# Side-chain changes in a nanobody designed against a LexA family regulator

Target, a LexA family transcriptional regulator from Enterobacteriaceae (possibly a single domain): MKLTDRQQQVLDLLIAFRQEHGFPPTVQELAEMLGCRSHNAAAEHLRALERKGVITRGRGVSRGISVNALNPEYDATELLRALVAGEEDARERAIAYLHDKGITV

Starting nanobody: QVQLQESGGGLVQAGGSLRLSCAVSGITLADIILYWYRQAPGKQRELVAIIASGYRQYYADSAKGRFTISRDNTKNTVYLQMDNLKPEDTAVYYCNAGESEDNYWGQGTQVTVSS

In silico complex, binder last:
């Protein structure tokens, strides 16, 4: 699913902030940088990005925004979750992932 | 009614400098986030720099150390100072302004860097 221009711009800011500081912004900092009038406006941008699978938010963590494309373990962690959950195609996806990394099972 | 107009592009030799301007009308700069993007022929548009509300500045890796984004609120204008230009910087440069849910683009200004 493709991002809208606005969603891409919020994502670009998250990536740039992370690259500059080594950690993600808080939701309050994001709201301030975007010029949002409220914390809720920034949170709605984050919910939209999370629904599209481009970020993950840590529960109860003030700096818990993670950009999935910047997390080298994200795809492997999601595959492990899918396998544990018993999703029908999880084994085939895991085999494809390992094959792409040069690992034959 | 929000309009953005880029200017200051042109032809420059590698190692040279240019200063791009983005004149903004219809909205006050202090309340918005502004982006510079660029797009080379056959490539996807890529981020260059951000100046956030509250004057925080961020740069893409390709721009760090060479480009400086700034704003002049009295002129309602954002600038991109580009130093030590490389042929790889050749692109159309676009400014973008974000306000809540709204998204505004300029028409672009061509930057061409010859070797």
């Amino acid at each position: 699913m493709k991002l809208t221009d606005r969603q891409q711009q919020v994502l670009d800011l998250l990536i740039a902030f992370r690259q500059e500081h080594g950690f993600p912004p808080t939701v309050q900092e994001l709201a301030e940088m975007l010029g949002c009038r409220s914390h809720n406006a920034a949170a709605e941008h984050l919910r939209a990005l999370e629904r599209k699978g481009v970020i993950t938010r840590g529960r109860g963590v003030s700096r818990g925004i993670s950009v999935n494309a910047l997390n080298p373990e994200y795809d492997a962690t999601e595959l492990l979750r899918a396998l544990v959950a018993g999703e029908e195609d999880a084994r085939e996806r895991a085999i494809a992932y390992l094959h792409d990394k040069g690992i034959t099972v | 009614q929000v309009q953005l107009q880029e200017s200051g592009g042109g032809l420059v030799q590698a190692g040279g400098s240019l200063r791009l301007s983005c004149a903004v009308s219809g909205i006050t700069l202090a309340d918005i986030i502004l982006y510079w993007y660029r797009q080379a022929p056959g490539k996807q548009r890529e981020l260059v720099a951000i100046i956030a509300s509250g004057y925080r500045q961020y740069y893409a890796d390709s721009a760090k150390g060479r480009f400086t984004i700034s704003r002049d609120n009295t002129k309602n204008t954002v600038y991109l100072q580009m130093d030590n230009l490389k042929p790889e910087d050749t692109a159309v440069y676009y400014c973008n302004a974000g306000e809540s849910e709204d998204n505004y683009w300029g028409q672009g200004t061509q930057v061409t860097v010859s070797s």

The site lay near the target's N terminus. It comprised a helical stretch from Asp5 to His21, a helical segment containing Met33 and Leu34, and the loop from Gly35 to Arg37. The binder met it with its three complementarity-determining regions (CDRs) and several framework residues. Numbering runs sequentially along each chain and follows no antibody scheme.

Every structure and outcome described here was computed, and nothing was measured. Each mutant was made from, and compared with, the working design, meaning the best sequence up to that point.

## p.Tyr58Lys

The CDR2 change p.Tyr58Lys was predicted to destabilize the complex greatly. Binder Tyr58 had lain against target Leu13, Ala16, Phe17, Glu20, His21 and Met33, and had hydrogen-bonded to His21. With lysine, no reliable binding arrangement emerged. A narrow, charged chain was probably a poor substitute for a broad ring on this largely nonpolar patch. Tyrosine stayed.

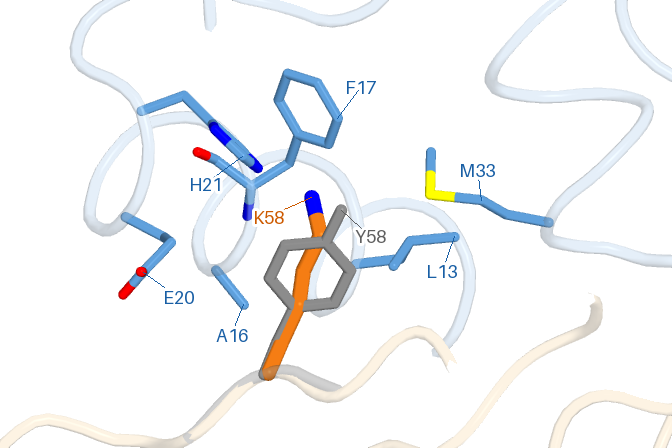
The p.Tyr58Lys mutant laid onto the earlier pose near target Leu13, Phe17, His21 and Met33, with the old side chain gray, the new one orange and target residues blue. Dashes in these pictures mark polar contacts in a single prediction; the text counts only contacts that most of the models share.

## p.Gly98Leu

In CDR3, p.Gly98Leu gave a far poorer predicted binder and was discarded. The glycine had only grazed target Arg6 and Leu34, yet the mutant could not be placed on the target with confidence. There may have been no room for a side chain, or the loop may have needed glycine's unusual backbone freedom.

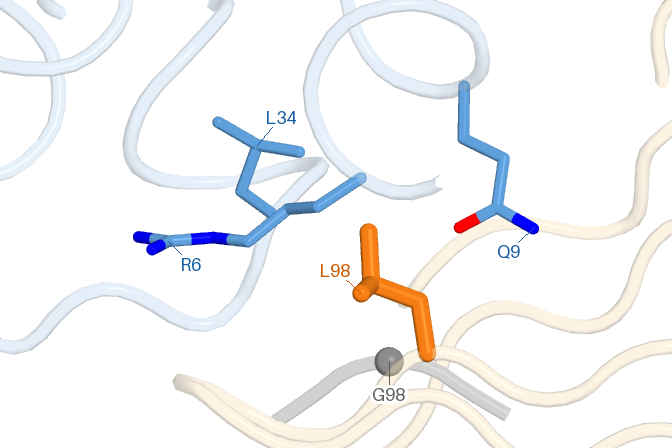
The p.Gly98Leu change with target Arg6, Gln9 and Leu34.

## p.Asn103Val

The p.Asn103Val mutant, also in CDR3, came out ahead in the prediction. Asparagine had hydrogen-bonded to target Gln9, whereas valine rested against Asp5, Arg6 and Gln9. The backbone of binder Ala97 gained a hydrogen bond to Gln9, while binder Tyr37 lost its packing on Gln9 and binder Arg45 lost its salt bridge to target Asp5.

Even polar residues have carbon stems that a small nonpolar group can cover. That packing, with the new backbone bond, apparently outweighed the losses. The mutant became the working design.

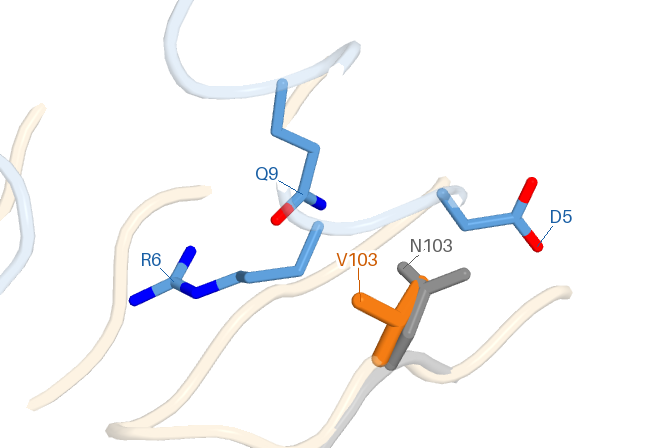
The p.Asn103Val change with target Asp5, Arg6 and Gln9.

## p.Tyr35Leu

The CDR1 change p.Tyr35Leu was a predicted gain. Tyrosine had packed against target Gln9 and hydrogen-bonded to its backbone; leucine kept only the packing. Binder Leu47 came into contact with target Asp12, and binder Ile33 lost touch with target Leu13. The smaller side chain may have let the surfaces settle together more comfortably. Leu35 was carried forward.

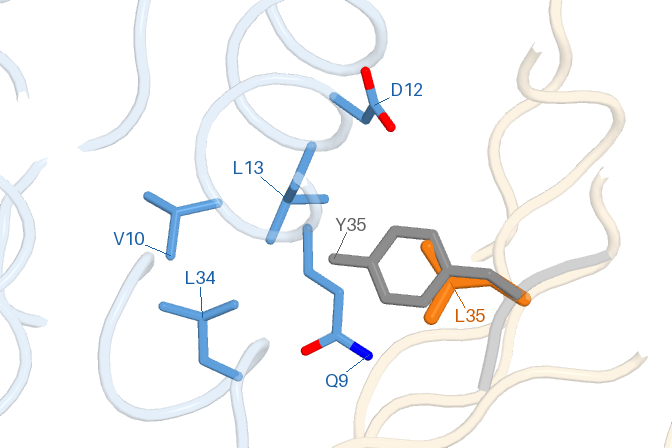
The p.Tyr35Leu change with target Gln9, Val10, Asp12, Leu13 and Leu34.

## p.Tyr59Lys

With p.Tyr59Lys in CDR2, predicted binding was about the same. The tyrosine had only brushed target Gln19, and lysine made no lasting contact. Unlike its neighbor at 58, this position seemed peripheral to the interface. The change was not kept.

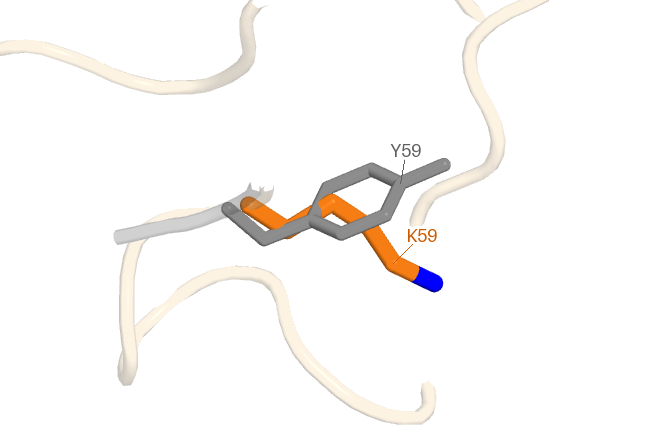
The p.Tyr59Lys change, with no target residue near enough to be drawn.

## p.Ser100Ile

The CDR3 mutant p.Ser100Ile came out behind in the prediction and was set aside. Both residues hydrogen-bonded to target Arg6 through their backbone, and binder Arg45 even recovered its salt bridge to target Asp5. These contacts did not explain the loss. Isoleucine branches close to the backbone and may have constrained the loop without gaining any packing.

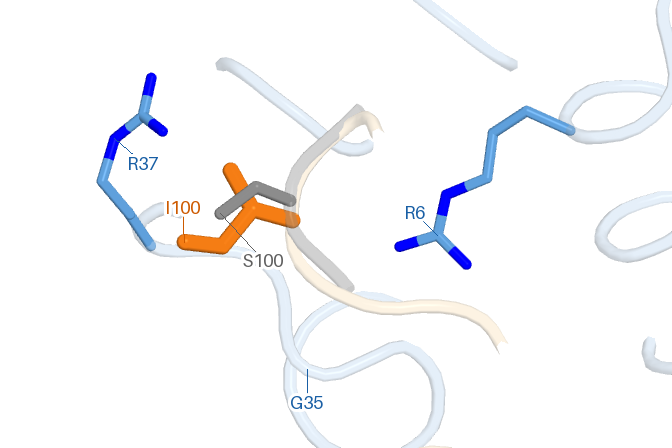
The p.Ser100Ile change with target Arg6, Gly35 and Arg37.

## p.Ser53Val/p.Ser100Tyr

Together, p.Ser53Val in CDR2 and p.Ser100Tyr in CDR3 were predicted to stabilize the complex. Valine, like the serine before it, packed against target Met33 and shared a backbone-to-backbone hydrogen bond with it. Tyr100 preserved the backbone bond to target Arg6, added one to the backbone of target Gly35, and leaned on target Arg37.

The new contacts extended the binder's hold onto the target loop, while valine offered methionine a more nonpolar neighbor. Neither change was tested alone, so the credit could not be divided. Both entered the working design.

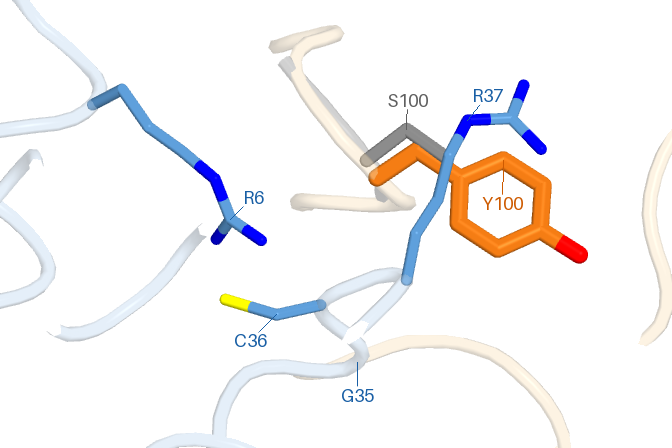
The p.Ser100Tyr change with target Arg6, Gly35, Cys36 and Arg37.

## p.Tyr100Leu

The p.Tyr100Leu change left the prediction essentially level. Leucine reproduced tyrosine's backbone bonds to target Arg6 and Gly35 and its packing on Arg37, suggesting that neither the ring nor the hydroxyl was needed. The working design kept Tyr100.

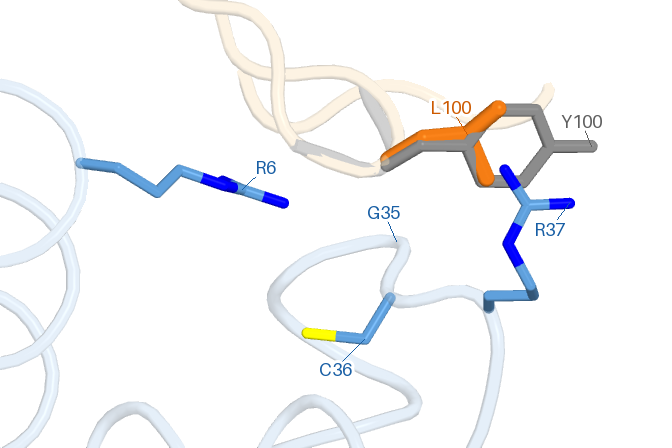
The p.Tyr100Leu change with target Arg6, Gly35, Cys36 and Arg37.

## p.Ile33Ser

In CDR1, p.Ile33Ser brought a large predicted loss. Isoleucine had packed against target Leu34; serine instead hydrogen-bonded to the backbone of target Met33. Binder Ile50 gained contact with target Asp12, but binder Tyr58 lost both its bond and its packing with target His21, and binder Tyr100 lost its bond to target Gly35. Removing this hydrophobic support seemed to unsettle both ends of the interface. Ile33 was retained.

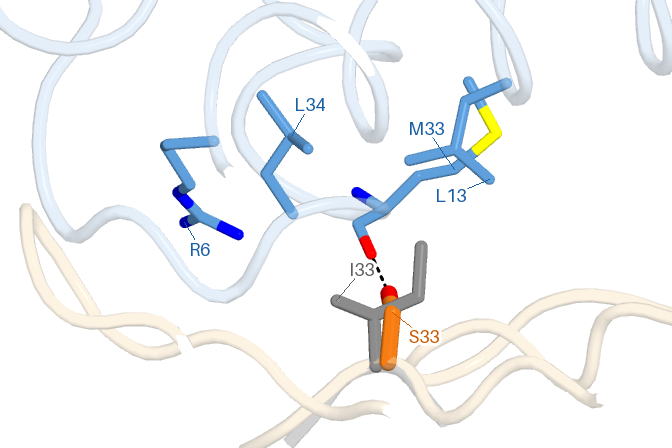
The p.Ile33Ser change with target Arg6, Leu13, Met33 and Leu34.

## p.Tyr58Gln

The p.Tyr58Gln mutant finished far behind in the prediction and was dropped. Glutamine touched target Ala16 and Phe17 and hydrogen-bonded to the Phe17 backbone, but lacked tyrosine's contacts with Leu13, Glu20, His21 and Met33. The backbone bonds from binder Val53 to target Met33 and from binder Tyr100 to target Gly35 also disappeared. A new polar bond apparently could not replace the ring's broad coverage.

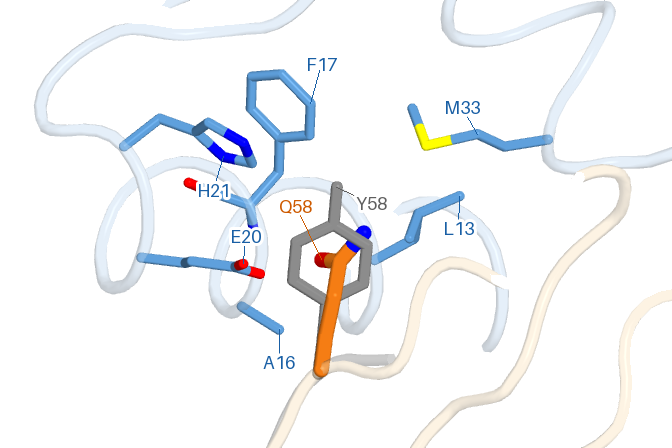
The p.Tyr58Gln change with target Leu13, Ala16, Phe17, His21 and Met33.

## p.Tyr58Gly

The p.Tyr58Gly change produced a poorer predicted binder and was not adopted. Of the patch tyrosine had covered, glycine only skimmed target Ala16. Elsewhere, binder Tyr55 came to rest on target Met33 and binder Ile50 on target Asp12. The loss was smaller than with lysine or glutamine, perhaps because neighbors partly compensated and no polar side chain was pressed against the nonpolar surface.

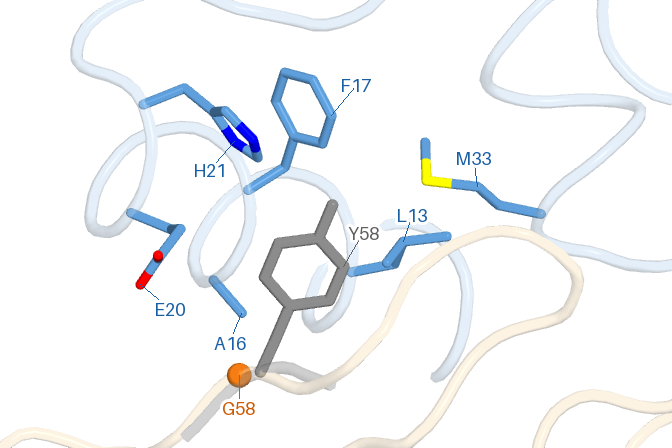
The p.Tyr58Gly change with target Leu13, Ala16, Phe17, His21 and Met33.

## p.Leu35Ile

Predicted binding hardly moved with p.Leu35Ile. Isoleucine packed against target Gln9 as leucine had, although binder Tyr58 lost contact with target Met33. Position 35 appeared to accept either shape of medium-sized aliphatic side chain. Leucine remained.

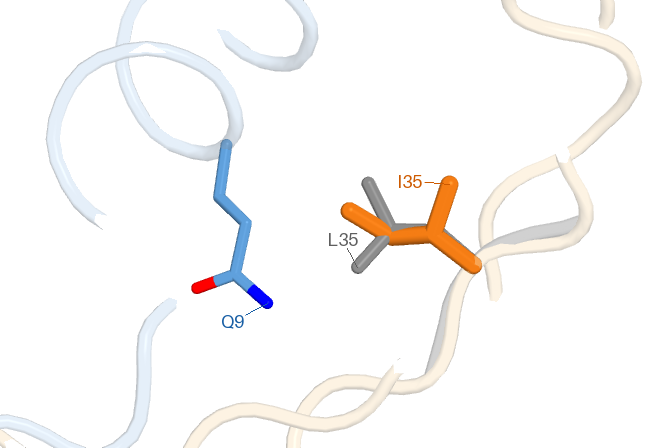
The p.Leu35Ile change with target Gln9.

## p.Arg56Gly

The CDR2 change p.Arg56Gly was neutral in the prediction. Arginine had made only glancing contact with target Phe17 and His21, and glycine made none that persisted. Binder Tyr55 gained packing on target Glu29 and Met33 and a hydrogen bond to Glu32, while binder Tyr58 lost contact with target Leu13 and Met33. These shifts may have offset each other. The working design was unchanged.

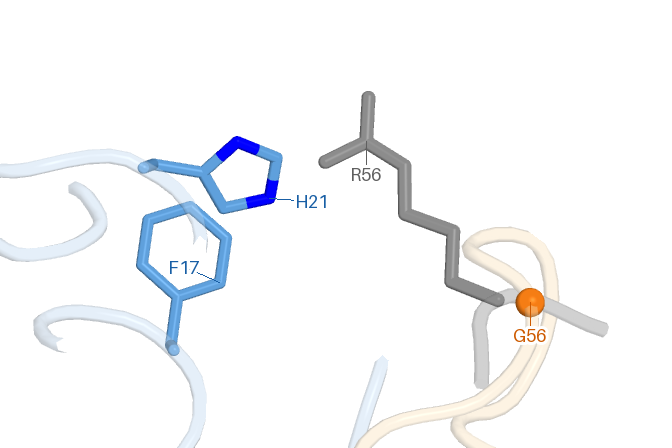
The p.Arg56Gly change with target Phe17 and His21.

## p.Asn96Ser/p.Ala97Gln

The CDR3 pair p.Asn96Ser/p.Ala97Gln was predicted to destabilize the complex severely. Serine maintained asparagine's hydrogen bond to target Gln9, but Gln97 lost the backbone bond that alanine had made to that residue and scarcely reached it. Binder Tyr100 also lost its bond to target Gly35, against which binder Val53 now packed. The base of CDR3 may have shifted, though neither change could be blamed alone. Both were discarded.

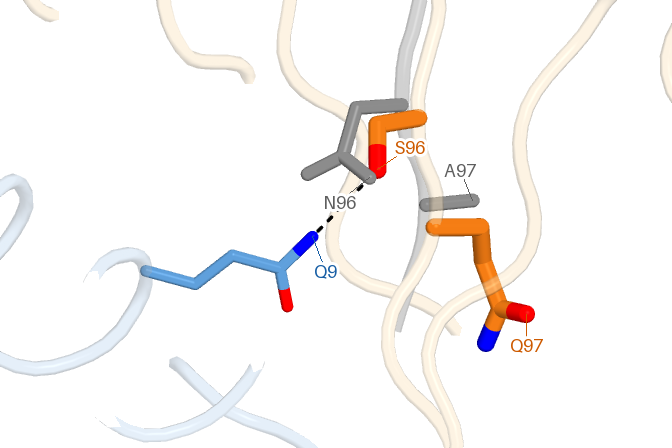
The p.Asn96Ser/p.Ala97Gln changes with target Gln9.

## p.Tyr100Lys

The p.Tyr100Lys mutant was roughly even with the working design in the prediction and did not replace it. Lysine kept the backbone bonds to target Arg6 and Gly35 and the packing on Arg37, despite bringing a positive charge near that arginine. Its flexible chain may have allowed water to screen the repulsion.

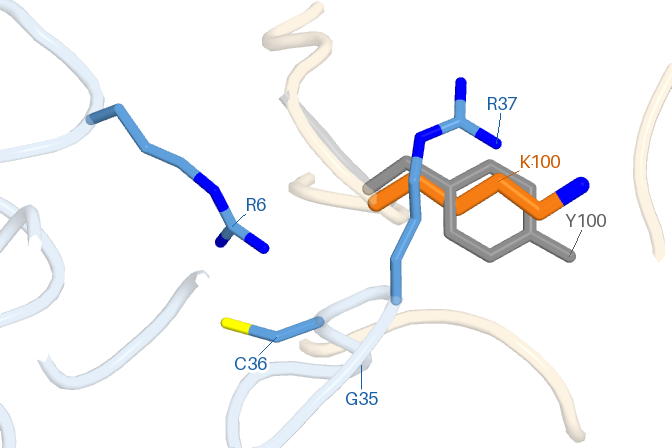
The p.Tyr100Lys change with target Arg6, Gly35, Cys36 and Arg37.

## p.Leu35Glu

With p.Leu35Glu, the nanobody became a much poorer predicted binder. Leucine had packed against target Gln9, whereas the glutamate mutant yielded no dependable model of the complex. Burying a carboxylate is costly, and the nearby target Asp12 may have added repulsion. Leucine was kept.

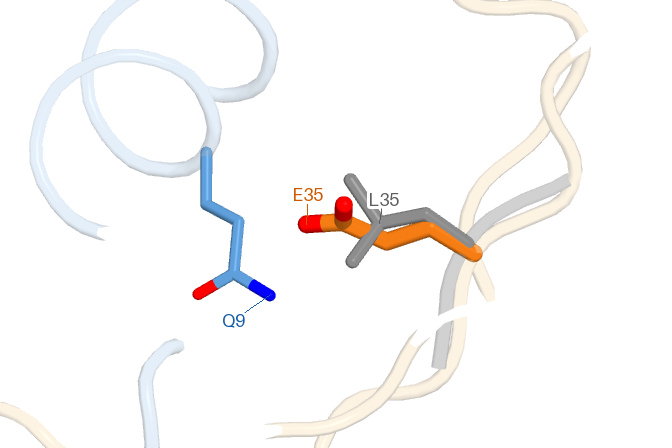
The p.Leu35Glu mutant laid onto the earlier pose beside target Gln9.

## p.Tyr58Asp/p.Tyr100Phe

The combination p.Tyr58Asp/p.Tyr100Phe was a large predicted loss. Aspartate still touched target Ala16 and hydrogen-bonded to His21, but gave up the rest of tyrosine's packing and put a negative charge near target Glu20. Binder Arg56 moved against target Phe17. Phe100 preserved the contacts with target Arg6, Gly35 and Arg37, so Asp58 was the likelier cause, although it was not tested alone. Neither change was carried forward.

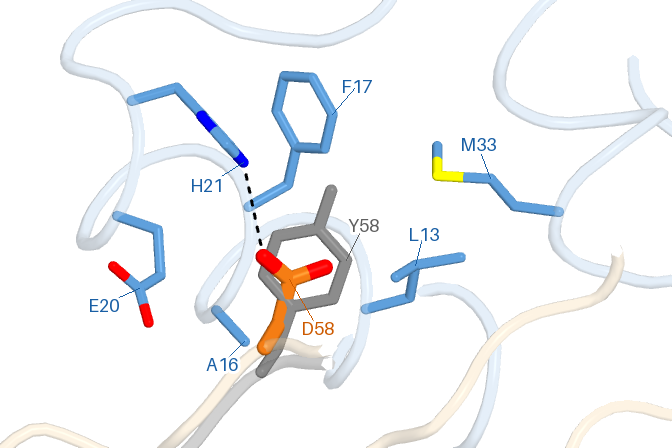
The p.Tyr58Asp change with target Ala16, Phe17, Glu20 and His21.

## p.Glu99Trp/p.Tyr100Asn

In CDR3, p.Glu99Trp/p.Tyr100Asn made no appreciable difference to the prediction. Tryptophan, like glutamate, only brushed target Arg6 and Gly35, so its bulk found little use. Asparagine retained tyrosine's contacts with target Arg6, Gly35 and Arg37 and added a hydrogen bond to the Arg37 backbone. The pair was not adopted.

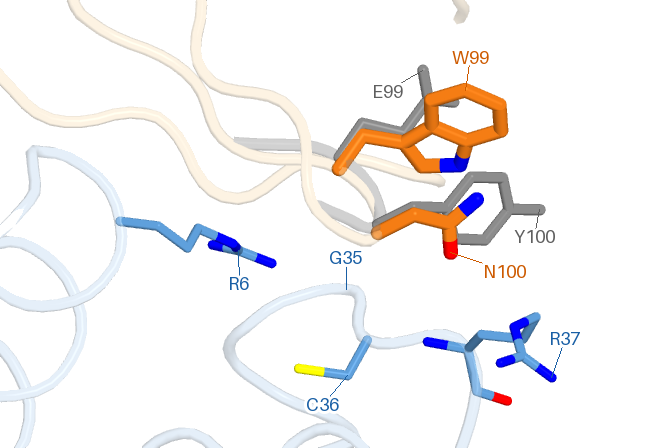
The p.Glu99Trp/p.Tyr100Asn changes with target Arg6, Gly35, Cys36 and Arg37.

## The resulting design

The best design overall carried p.Tyr35Leu/p.Ser53Val/p.Ser100Tyr/p.Asn103Val. It was a far better predicted binder than the starting nanobody, and its interface was modelled with confidence.

Final nanobody: QVQLQESGGGLVQAGGSLRLSCAVSGITLADIILLWYRQAPGKQRELVAIIAVGYRQYYADSAKGRFTISRDNTKNTVYLQMDNLKPEDTAVYYCNAGEYEDVYWGQGTQVTVSS

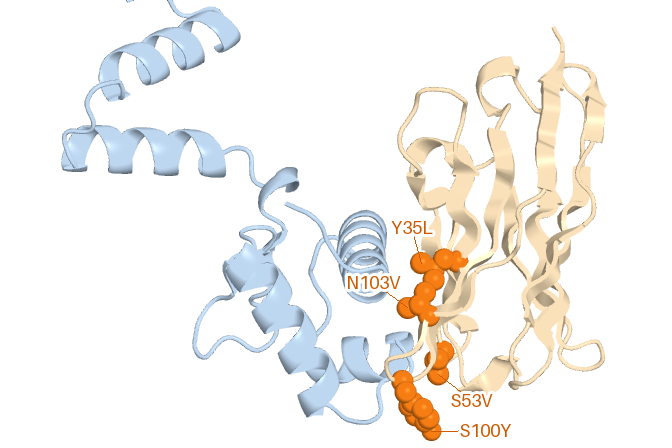
The whole final complex, with the target pale blue, the binder pale orange and the side chains that differ from the start as orange spheres.

## What the target asked of a binder

The predictions favored covering the target's nonpolar surface. Binder Tyr58 spanned the patch around target Leu13, Ala16, Phe17 and Met33 while bonding to His21. No replacement matched it, though other aromatic residues were not tried. Binder Ile33 supplied hydrophobic packing on target Leu34, alongside binder Ile50 on Leu13 and binder Ala52 and Val53 on Met33.

Around target Gln9, the predictions favored leucine or isoleucine at binder position 35, valine at 103 against target Asp5 and Arg6, and an intact Asn96, Ala97 and Gly98 in CDR3. Framework residues completed this face, with binder Tyr37 and Leu47 on target Asp12 and binder Trp105 on target Asp5.

At the target loop, backbone bonds from binder position 100 and packing on target Arg37 seemed to matter more than side-chain identity. With Val53 present, tyrosine, leucine and lysine served about equally, as did asparagine paired with Trp99; isoleucine, tried with Ser53, fell behind serine. Binder positions 56 and 59 tolerated the changes made there.

The changes to avoid, by these predictions, were glycine or a nonaromatic polar residue at 58, a small polar residue at 33, a negative charge at 35, bulk at 98, and changes at 96 and 97 that broke CDR3's backbone bonds to the target. A new hydrogen bond did not make up for lost hydrophobic packing at either 33 or 58.